Edits to a minibinder against a Corynebacterium oxidoreductase

The target is an LLM class flavin-dependent oxidoreductase from Corynebacterium, possibly just one domain of it.

Target sequence: MHTPLSLIDFCTRYPGESVGKAIERSVTFAQEAEALGFSRIWYSEHHNMTRIISSAPAVLIAHVGAKTEKIRLGAGGVMLPNHAPYVIAEQFGMLAEMYPDRIDLGAVS

Starting binder: QRELVVLIIIDDKIIALPPGEMTLEEARDLAEEALKAAGLDDPEKYEIIIGDGKYPSEFRSAYQ

A model of the two together, with the target as the first chain:
């Protein structure tokens, strides 16, 4: 069954939780989603006070990409206004080279 | 299991199914049932997003 389903992951860091544990949970979530046939994960930075990806979305995506095989990984458009556009373009250009046909950079905010 | 919500995006409207404790597999099945019941068979006409049911307002902001 190949319904094109997306997930959104805020990479929420719970009270008392390390950043590393929150990242580990995002990796596990992506692997589970891939095994179940999900098409894509959107990583979103939002006004959740416990979110951890606000300053480095490309780093998280690079890490998850290395731990998955086929699922698409993307950054939501709300993250982009907080970063220099040329820096984002360079970082996501590198990601697209590392993970051909798997990287989305969204204006879908 | 975790608290999940299934969102169906049609044009610029967001339809949220009732959130609840479920696995990703159960959320996928719920989404597929809802698409079938609504007669939505063209994936270019909708998008399904599944995520943390504790923060439904975050989905609207993050998606829109």
């Amino acid at each position: 069954m190949h319904t094109p389903l997306s997930l959104i992951d805020f990479c929420t860091r719970y009270p008392g939780e390390s950043v590393g544990k929150a990242i580990e949970r995002s990796v596990t979530f992506a692997q589970e989603a891939e095994a179940l046939g999900f098409s894509r994960i959107w990583y979103s930075e939002h006004h959740n006070m416990t979110r951890i990806i606000s300053s480095a979305p490309a780093v998280l995506i690079a890490h998850v990409g290395a731990k998955t095989e086929k699922i698409r990984l993307g950054a939501g458009g709300v993250m982009l206004p907080n970063h220099a556009p040329y820096v984002i373009a360079e970082q996501f250009g590198m990601l697209a080279e590392m993970y051909p046909d798997r990287i989305d950079l969204g204006a879908v905010s | 299991q975790r608290e999940l919500v299934v969102l169906i995006i049609i044009d610029d409207k967001i339809i949220a199914l009732p959130p609840g404790e479920m696995t990703l597999e159960e959320a996928r099945d719920l989404a597929e049932e809802a698409l079938k019941a609504a007669g939505l068979d063209d994936p270019e006409k909708y998008e399904i997003i599944i995520g943390d049911g504790k923060y439904p307002s975050e989905f609207r902001s993050a998606y829109q």

All structures and binding effects described here are predictions, and none of the binders has been made or tested.

The first mutant carries I50V in the binder's fourth strand. The starting design, which is the running best, has no reliable placement on the target, so I50 has no assignable contacts. Predicted affinity is about the same, and the edit is not kept. Removing one methyl group preserves the branched, strand-favoring side chain and leaves the placement just as uncertain.

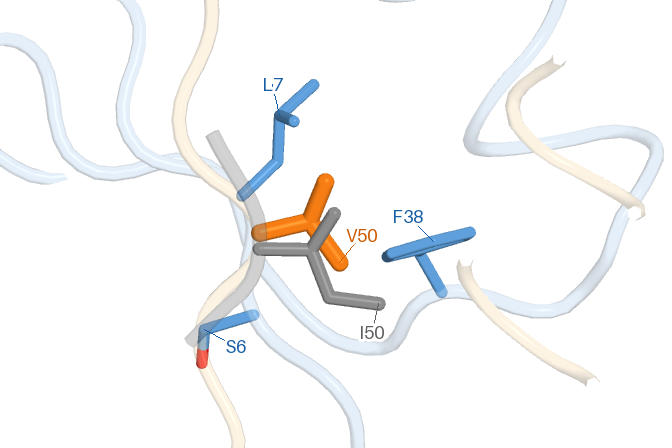
Close-up of I50V, with the old side chain in gray, the new one in orange and target residues S6, L7 and F38 in blue. Each close-up shows one of several predicted models, with close polar atoms joined by dashes; the text follows the consensus of the predictions, so the two can differ.

F59A removes an aromatic ring, also without known target partners, from the binder's second helix. This mutant scores level with the running best and is set aside. Its position on the target remains unresolved, so the result says little about the ring's role.

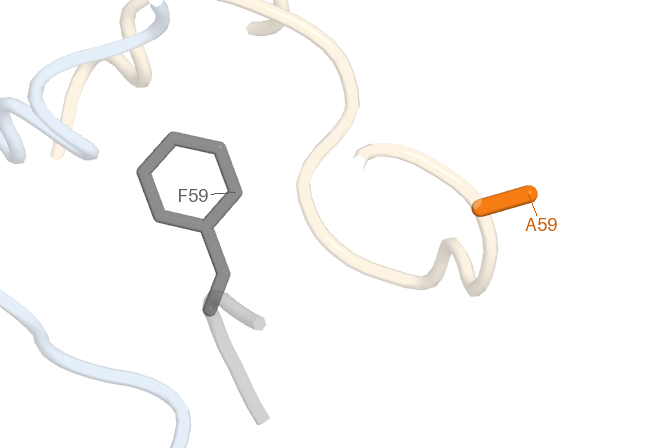
Close-up of F59A, with the old binder laid onto the new pose and no target residue near enough to draw.

I50M returns to the fourth strand, where the isoleucine's contacts are still undefined. The edit is predicted to diminish binding. No dependable pose emerges, but methionine is flexible and unbranched and may support the strand less well than isoleucine or valine.

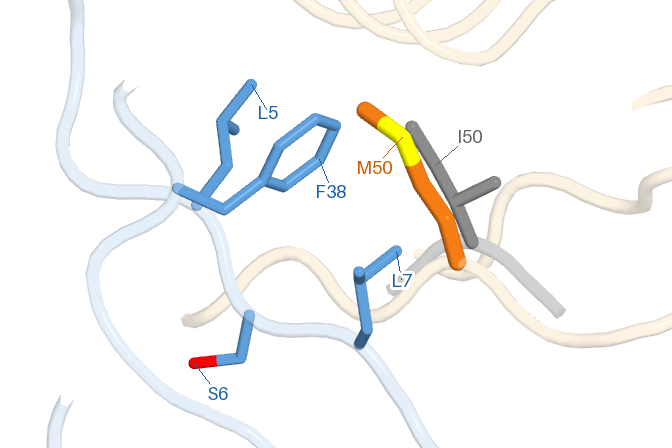
Close-up of I50M with target residues L5, S6, L7 and F38.

L24E puts a negative charge in the binder's first helix, replacing a leucine with no established contacts. Predicted affinity decreases. The mutant has no trustworthy pose either, so a cost from losing hydrophobic surface is only a possibility.

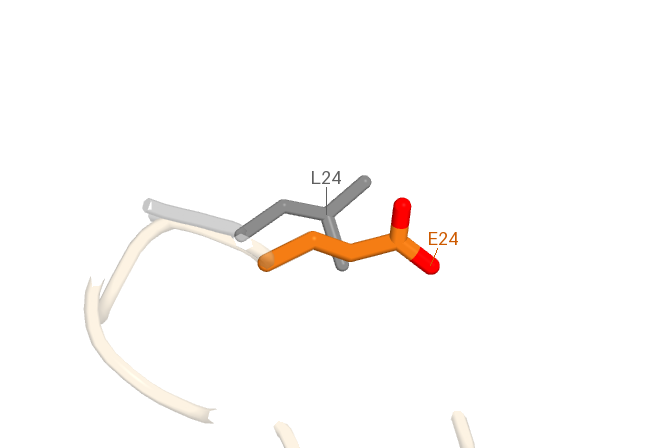
Close-up of L24E, with the old binder laid onto the new pose and no target residue within drawing range.

A62L enlarges a residue in the second helix whose relation to the target is likewise unknown. No appreciable change in binding is expected, and the starting design remains the running best. The added hydrophobic bulk does not settle the binder into place.

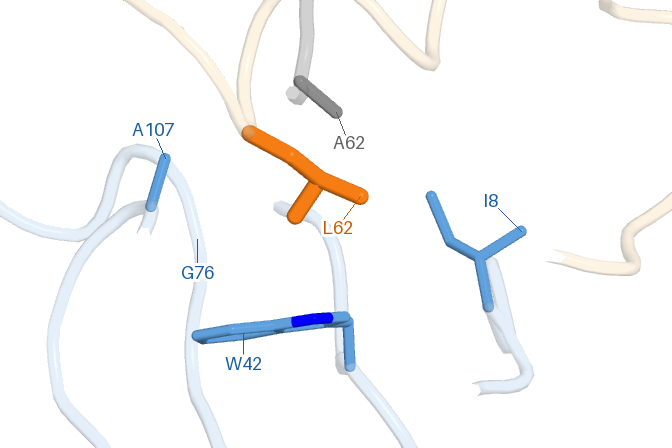
Close-up of A62L, with the old binder laid onto the new pose, showing target residues I8, W42, G76 and A107.

L35S exchanges a first-helix leucine, with no assignable partners, for a small polar residue. The mutant scores above the running best and replaces it. The binder now has a defined placement, in which S35 just grazes target T3. So light a contact does not explain the gain, though removing the leucine may leave room for the target's N-terminal segment.

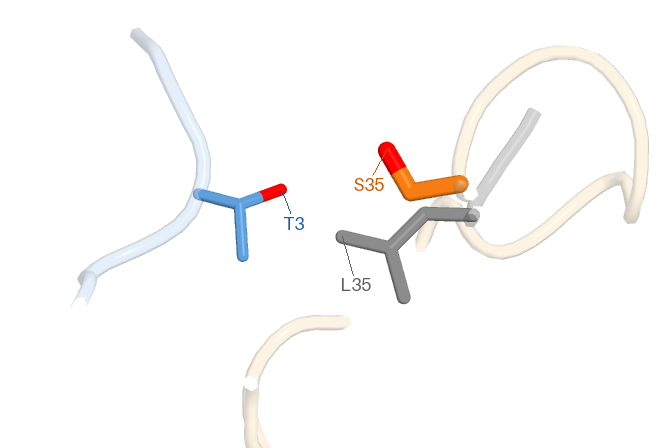
Close-up of L35S with target residue T3.

I9L alters a residue in the binder's first strand that makes no consistent contact with the target. Predicted affinity is essentially unchanged, and I9 stays. Leucine makes no lasting contact either, as might be expected for a conservative swap away from the main interface.

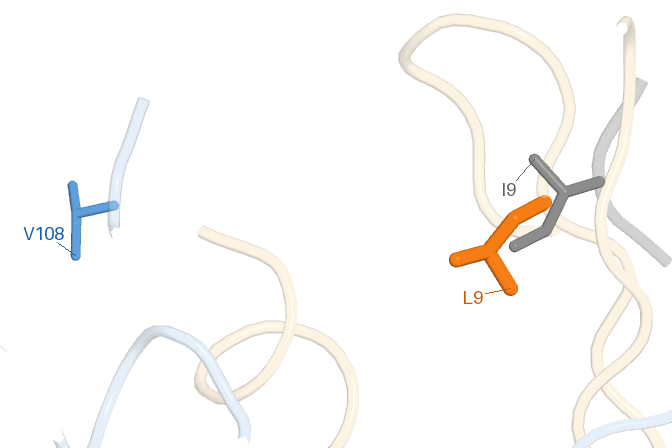
Close-up of I9L with target residue V108.

R28V replaces a first-helix arginine that lies against target L5, L36 and F38 and hydrogen-bonds to the backbone of target L36. The edit is predicted to boost binding and joins L35S in the running best. V28 keeps the contacts with target L5 and F38 but gives up the hydrogen bond. Elsewhere, binder P43 meets target T3 and binder E58 hydrogen-bonds to target H46, while a salt bridge between binder E47 and target R40 is lost. A compact nonpolar side chain probably suits this hydrophobic patch better than a long, charged one.

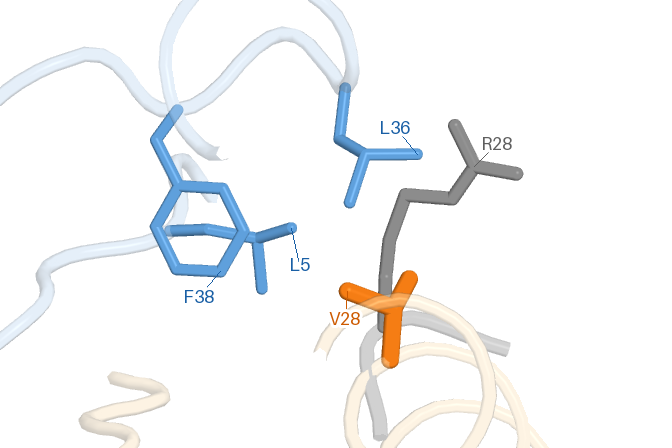
Close-up of R28V with target residues L5, L36 and F38.

R2P changes a first-strand arginine that rests against target F29 and forms a salt bridge with target E32. Predicted affinity is much lower. The binder no longer has a reliable placement. Proline cannot pair with the glutamate, and its constrained backbone may also disturb the start of the strand.

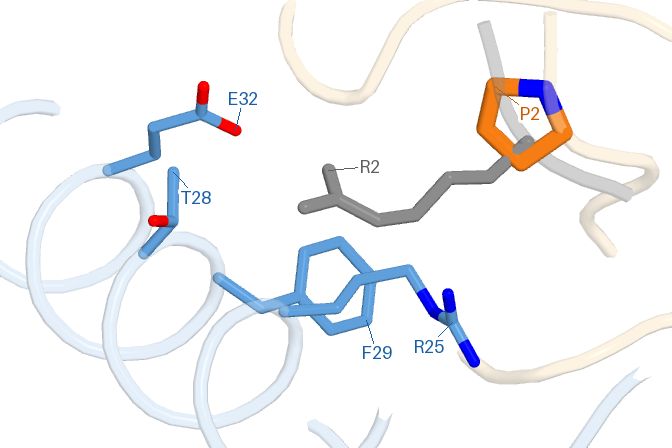
Close-up of R2P with target residues R25, T28, F29 and E32.

L4E lies on the same strand, where the leucine only brushes target F29. This mutant scores far below the running best. Its pose becomes uncertain, which the loss of such a slight contact hardly explains. The leucine may help hold the binder's fold together, or a carboxylate may be poorly tolerated near the target's aromatic ring.

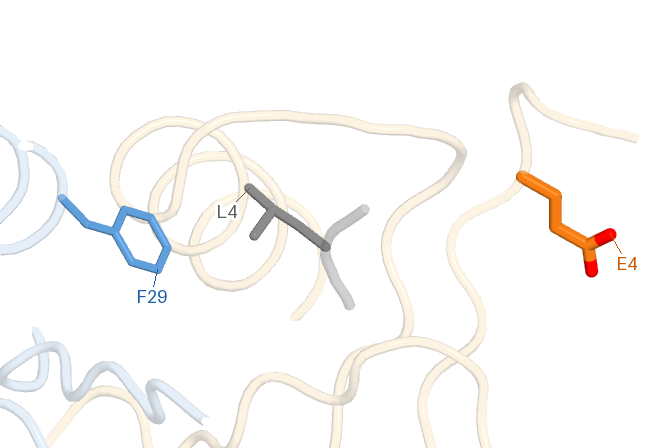
Close-up of L4E, laid onto the earlier design's pose, with target residue F29.

L24D revisits the first helix, where L24 now nestles among target F29, E32, A33, L36 and F38. The edit is expected to hurt binding severely. The model can no longer place the binder with confidence. Aspartate would bring a negative charge into a mostly hydrophobic site beside the target's own E32, and the earlier glutamate result points the same way.

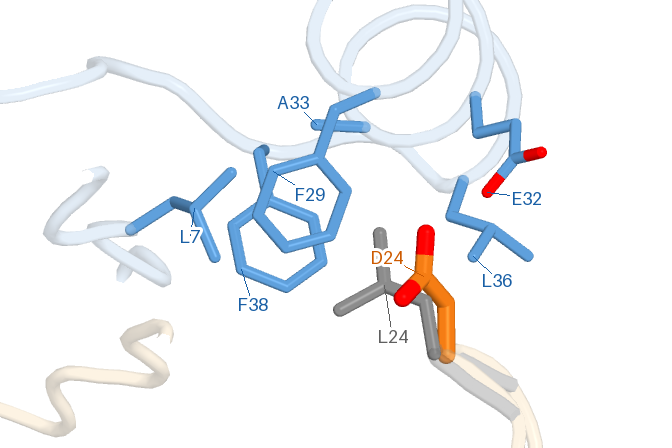
Close-up of L24D, laid onto the earlier design's pose, with target residues L7, F29, E32, A33, L36 and F38.

I50W replaces an isoleucine that now makes backbone hydrogen bonds with target S6 and I8, pairing the binder's fourth strand with a target strand, while its side chain contacts target L7 and F38. Predicted affinity decreases sharply. The defined pose disappears, probably because tryptophan is too large to fit while the strands stay paired. Together with the valine and methionine mutants, this suggests a preference for a modest, beta-branched side chain.

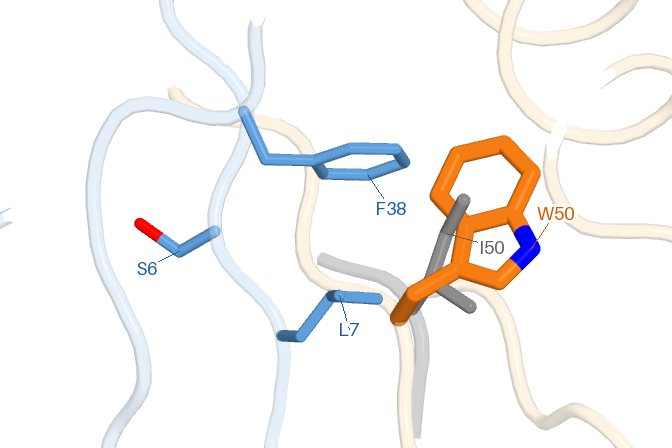
Close-up of I50W with target residues S6, L7 and F38.

I48Y sits on the same face of that strand, where I48 touches target L5 and shares a backbone hydrogen bond with target S6. The mutant scores below the running best. Y48 keeps both interactions and adds contact with target T3 and a backbone hydrogen bond to target P4. Binder E47 and Y63 also reach target P4 and I8, respectively. However, binder L24 loses target F38, and binder E58 loses its hydrogen bond to target H46. The bulky ring may shift the binder enough that these losses outweigh the additions.

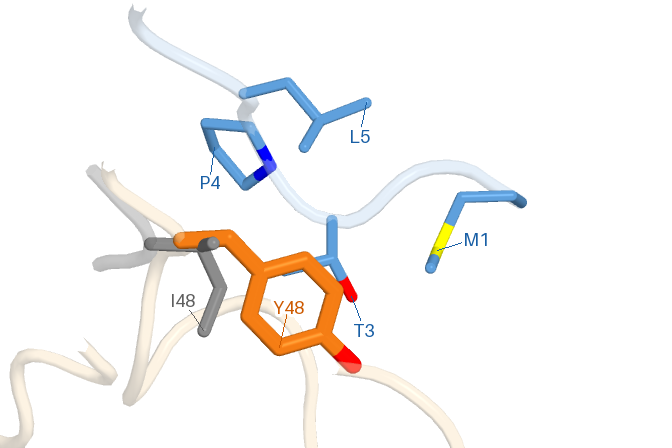
Close-up of I48Y with target residues M1, T3, P4 and L5.

I48V/F59I combines two edits. Binder I48 contacts target L5 and pairs with the backbone of target S6, while binder F59 leans on target I8 and F10. Predicted affinity increases greatly, and both edits enter the running best. V48 retains the old interactions and adds target T3 and a backbone hydrogen bond to target P4, while I59 has the same partners as the phenylalanine. Binder P43 and Y46 move from target T3 to P4, binder E47 hydrogen-bonds to target S6, and the bond from binder E58 to target H46 is lost. Smaller side chains may let the two proteins sit closer, but this mutant alone cannot apportion the credit.

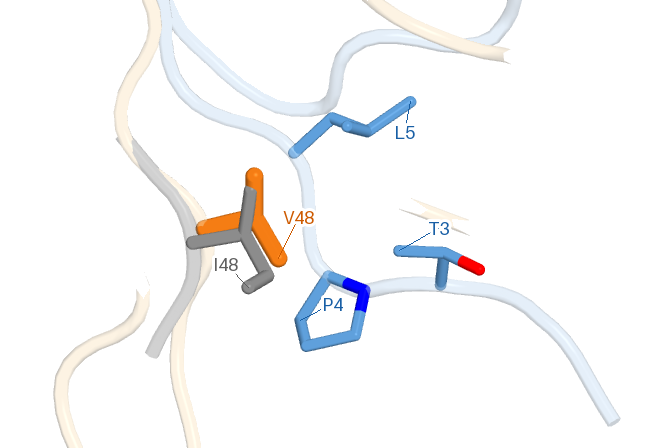
Close-up of I48V with target residues T3, P4 and L5.

Y63V shortens a tyrosine near the end of the second helix that lightly touches target I8 and W42. Predicted affinity is higher, so the edit is carried forward. V63 makes only a faint contact with target I8, and the salt bridge from binder E47 to target R40, which had reappeared, is lost again. The contacts do not account for the improvement.

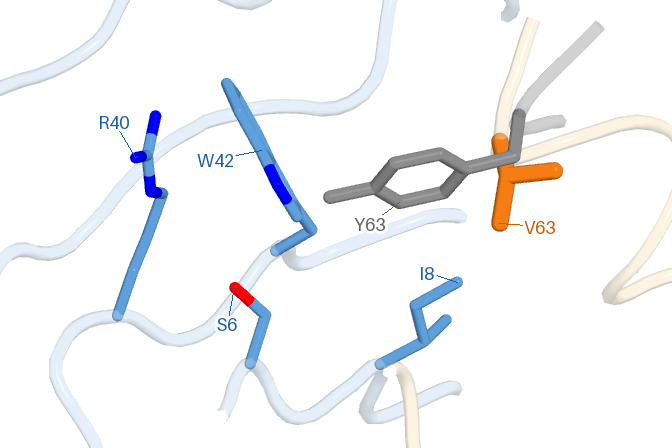
Close-up of Y63V with target residues S6, I8, R40 and W42.

E47K reverses the charge of a fourth-strand residue that hydrogen-bonds to target S6. The mutant scores about even with the running best, which keeps E47. K47 only skims target T3 and S109. Binder P43 shifts from target P4 to H2 and T3, binder Y46 trades its contact with target P4 for a hydrogen bond to T3, and binder V48 loses target T3. These exchanges may roughly cancel, and neither the negative charge nor the hydrogen bond to S6 appears essential.

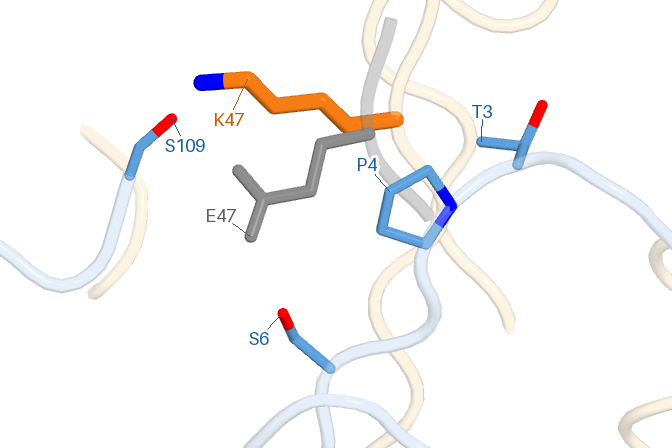
Close-up of E47K with target residues T3, P4, S6 and S109.

L24K places a positive charge where the leucine contacts target F29, E32, A33, L36 and F38. The edit is predicted to diminish binding greatly. The pose becomes unreliable, even though lysine could in principle pair with target E32. Charges of both signs have now scored below leucine, which suggests that the site needs nonpolar packing.

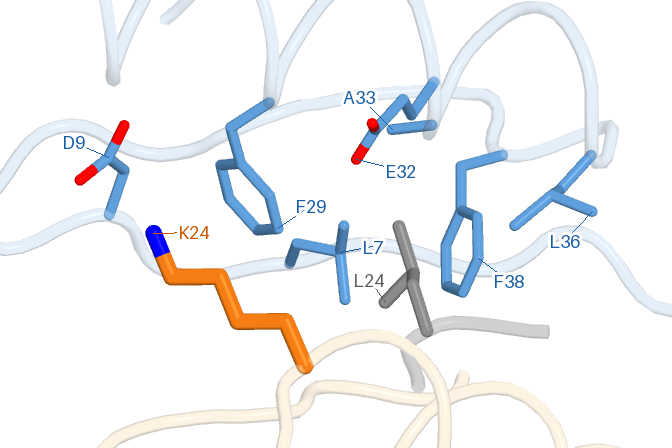
Close-up of L24K with target residues L7, D9, F29, E32, A33, L36 and F38.

R2T shortens the arginine that lies against target F29 and pairs with target E32. Predicted affinity is far lower. T2 makes no persistent contact with the target. Because threonine suits a strand well, the losses with both threonine and proline most likely reflect the missing reach and positive charge of arginine.

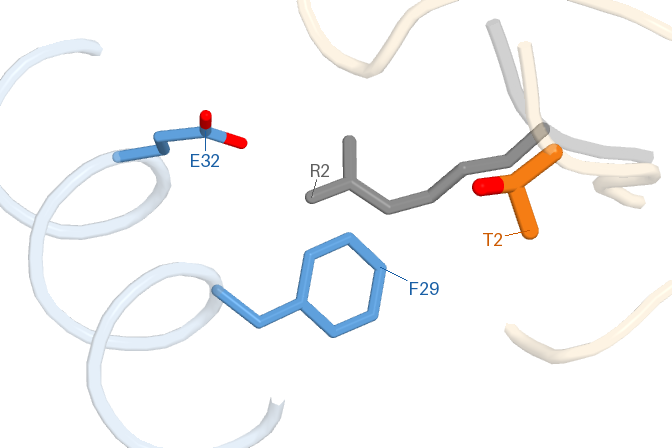
Close-up of R2T with target residues F29 and E32.

V48I restores isoleucine where the valine contacts target T3 and L5 and forms backbone hydrogen bonds with target P4 and S6. The reversal is expected to hurt binding and is not kept. I48 touches target M1 and L5 and retains only the backbone bond to S6. Binder E32 picks up target M1 and binder P43 picks up target H2 and T3, but binder P43 and Y46 lose target P4, and binder E47 loses its hydrogen bond to target S6. This isolates a benefit from V48, whereas F59I remains untested alone. Tyrosine also bonded to target P4 yet scored below isoleucine, so the valine's small size probably matters beyond that one bond.

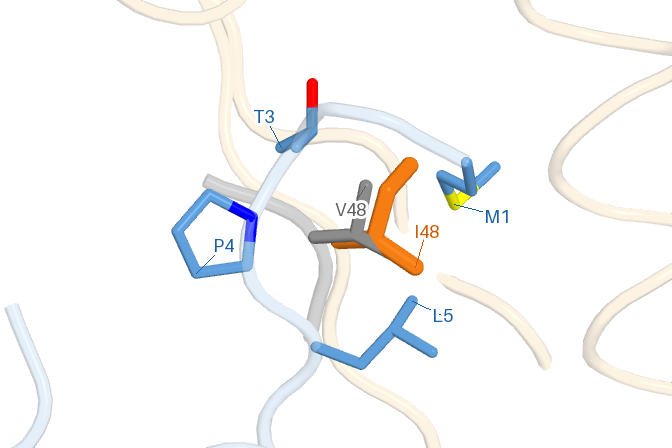
Close-up of V48I with target residues M1, T3, P4 and L5.

The best design overall is R28V/L35S/I48V/F59I/Y63V. It scores far above the starting binder, and its interface is predicted with confidence.

Final binder: QRELVVLIIIDDKIIALPPGEMTLEEAVDLAEEASKAAGLDDPEKYEVIIGDGKYPSEIRSAVQ

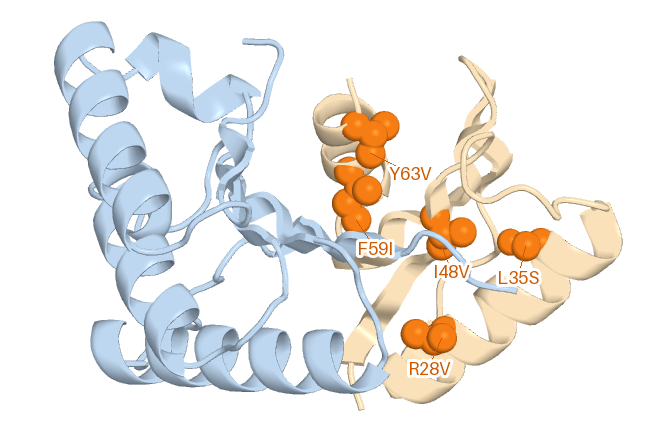
The whole final complex, with the target in pale blue, the binder in pale orange and the side chains that differ from the start as orange spheres.

The predictions favor a binder that pairs its fourth strand with the target's backbone at P4, S6 and I8, using compact, beta-branched residues: valine at binder position 48 and isoleucine at 50. Beside this strand, they favor nonpolar cover for target L5, F29, A33, L36 and F38, supplied largely by binder L24 and V28. At the edge of that patch, they favor an arginine at binder position 2, long enough to lie against target F29 and pair with target E32.

The modelled interface is completed by binder P43 and Y46 against target P4, binder I49 against target I8, and binder D52, Y55, E58 and I59 around target F10, with Y55 and E58 also reaching target H46. Most of these binder positions were not varied. Smaller residues are favored at binder positions 35 and 63, for less certain reasons, and position 47 tolerates either charge. The predictions argue against a charge of either sign at binder position 24, glutamate at 4, proline or threonine at 2, methionine at 50, and large aromatic rings at 48 or 50.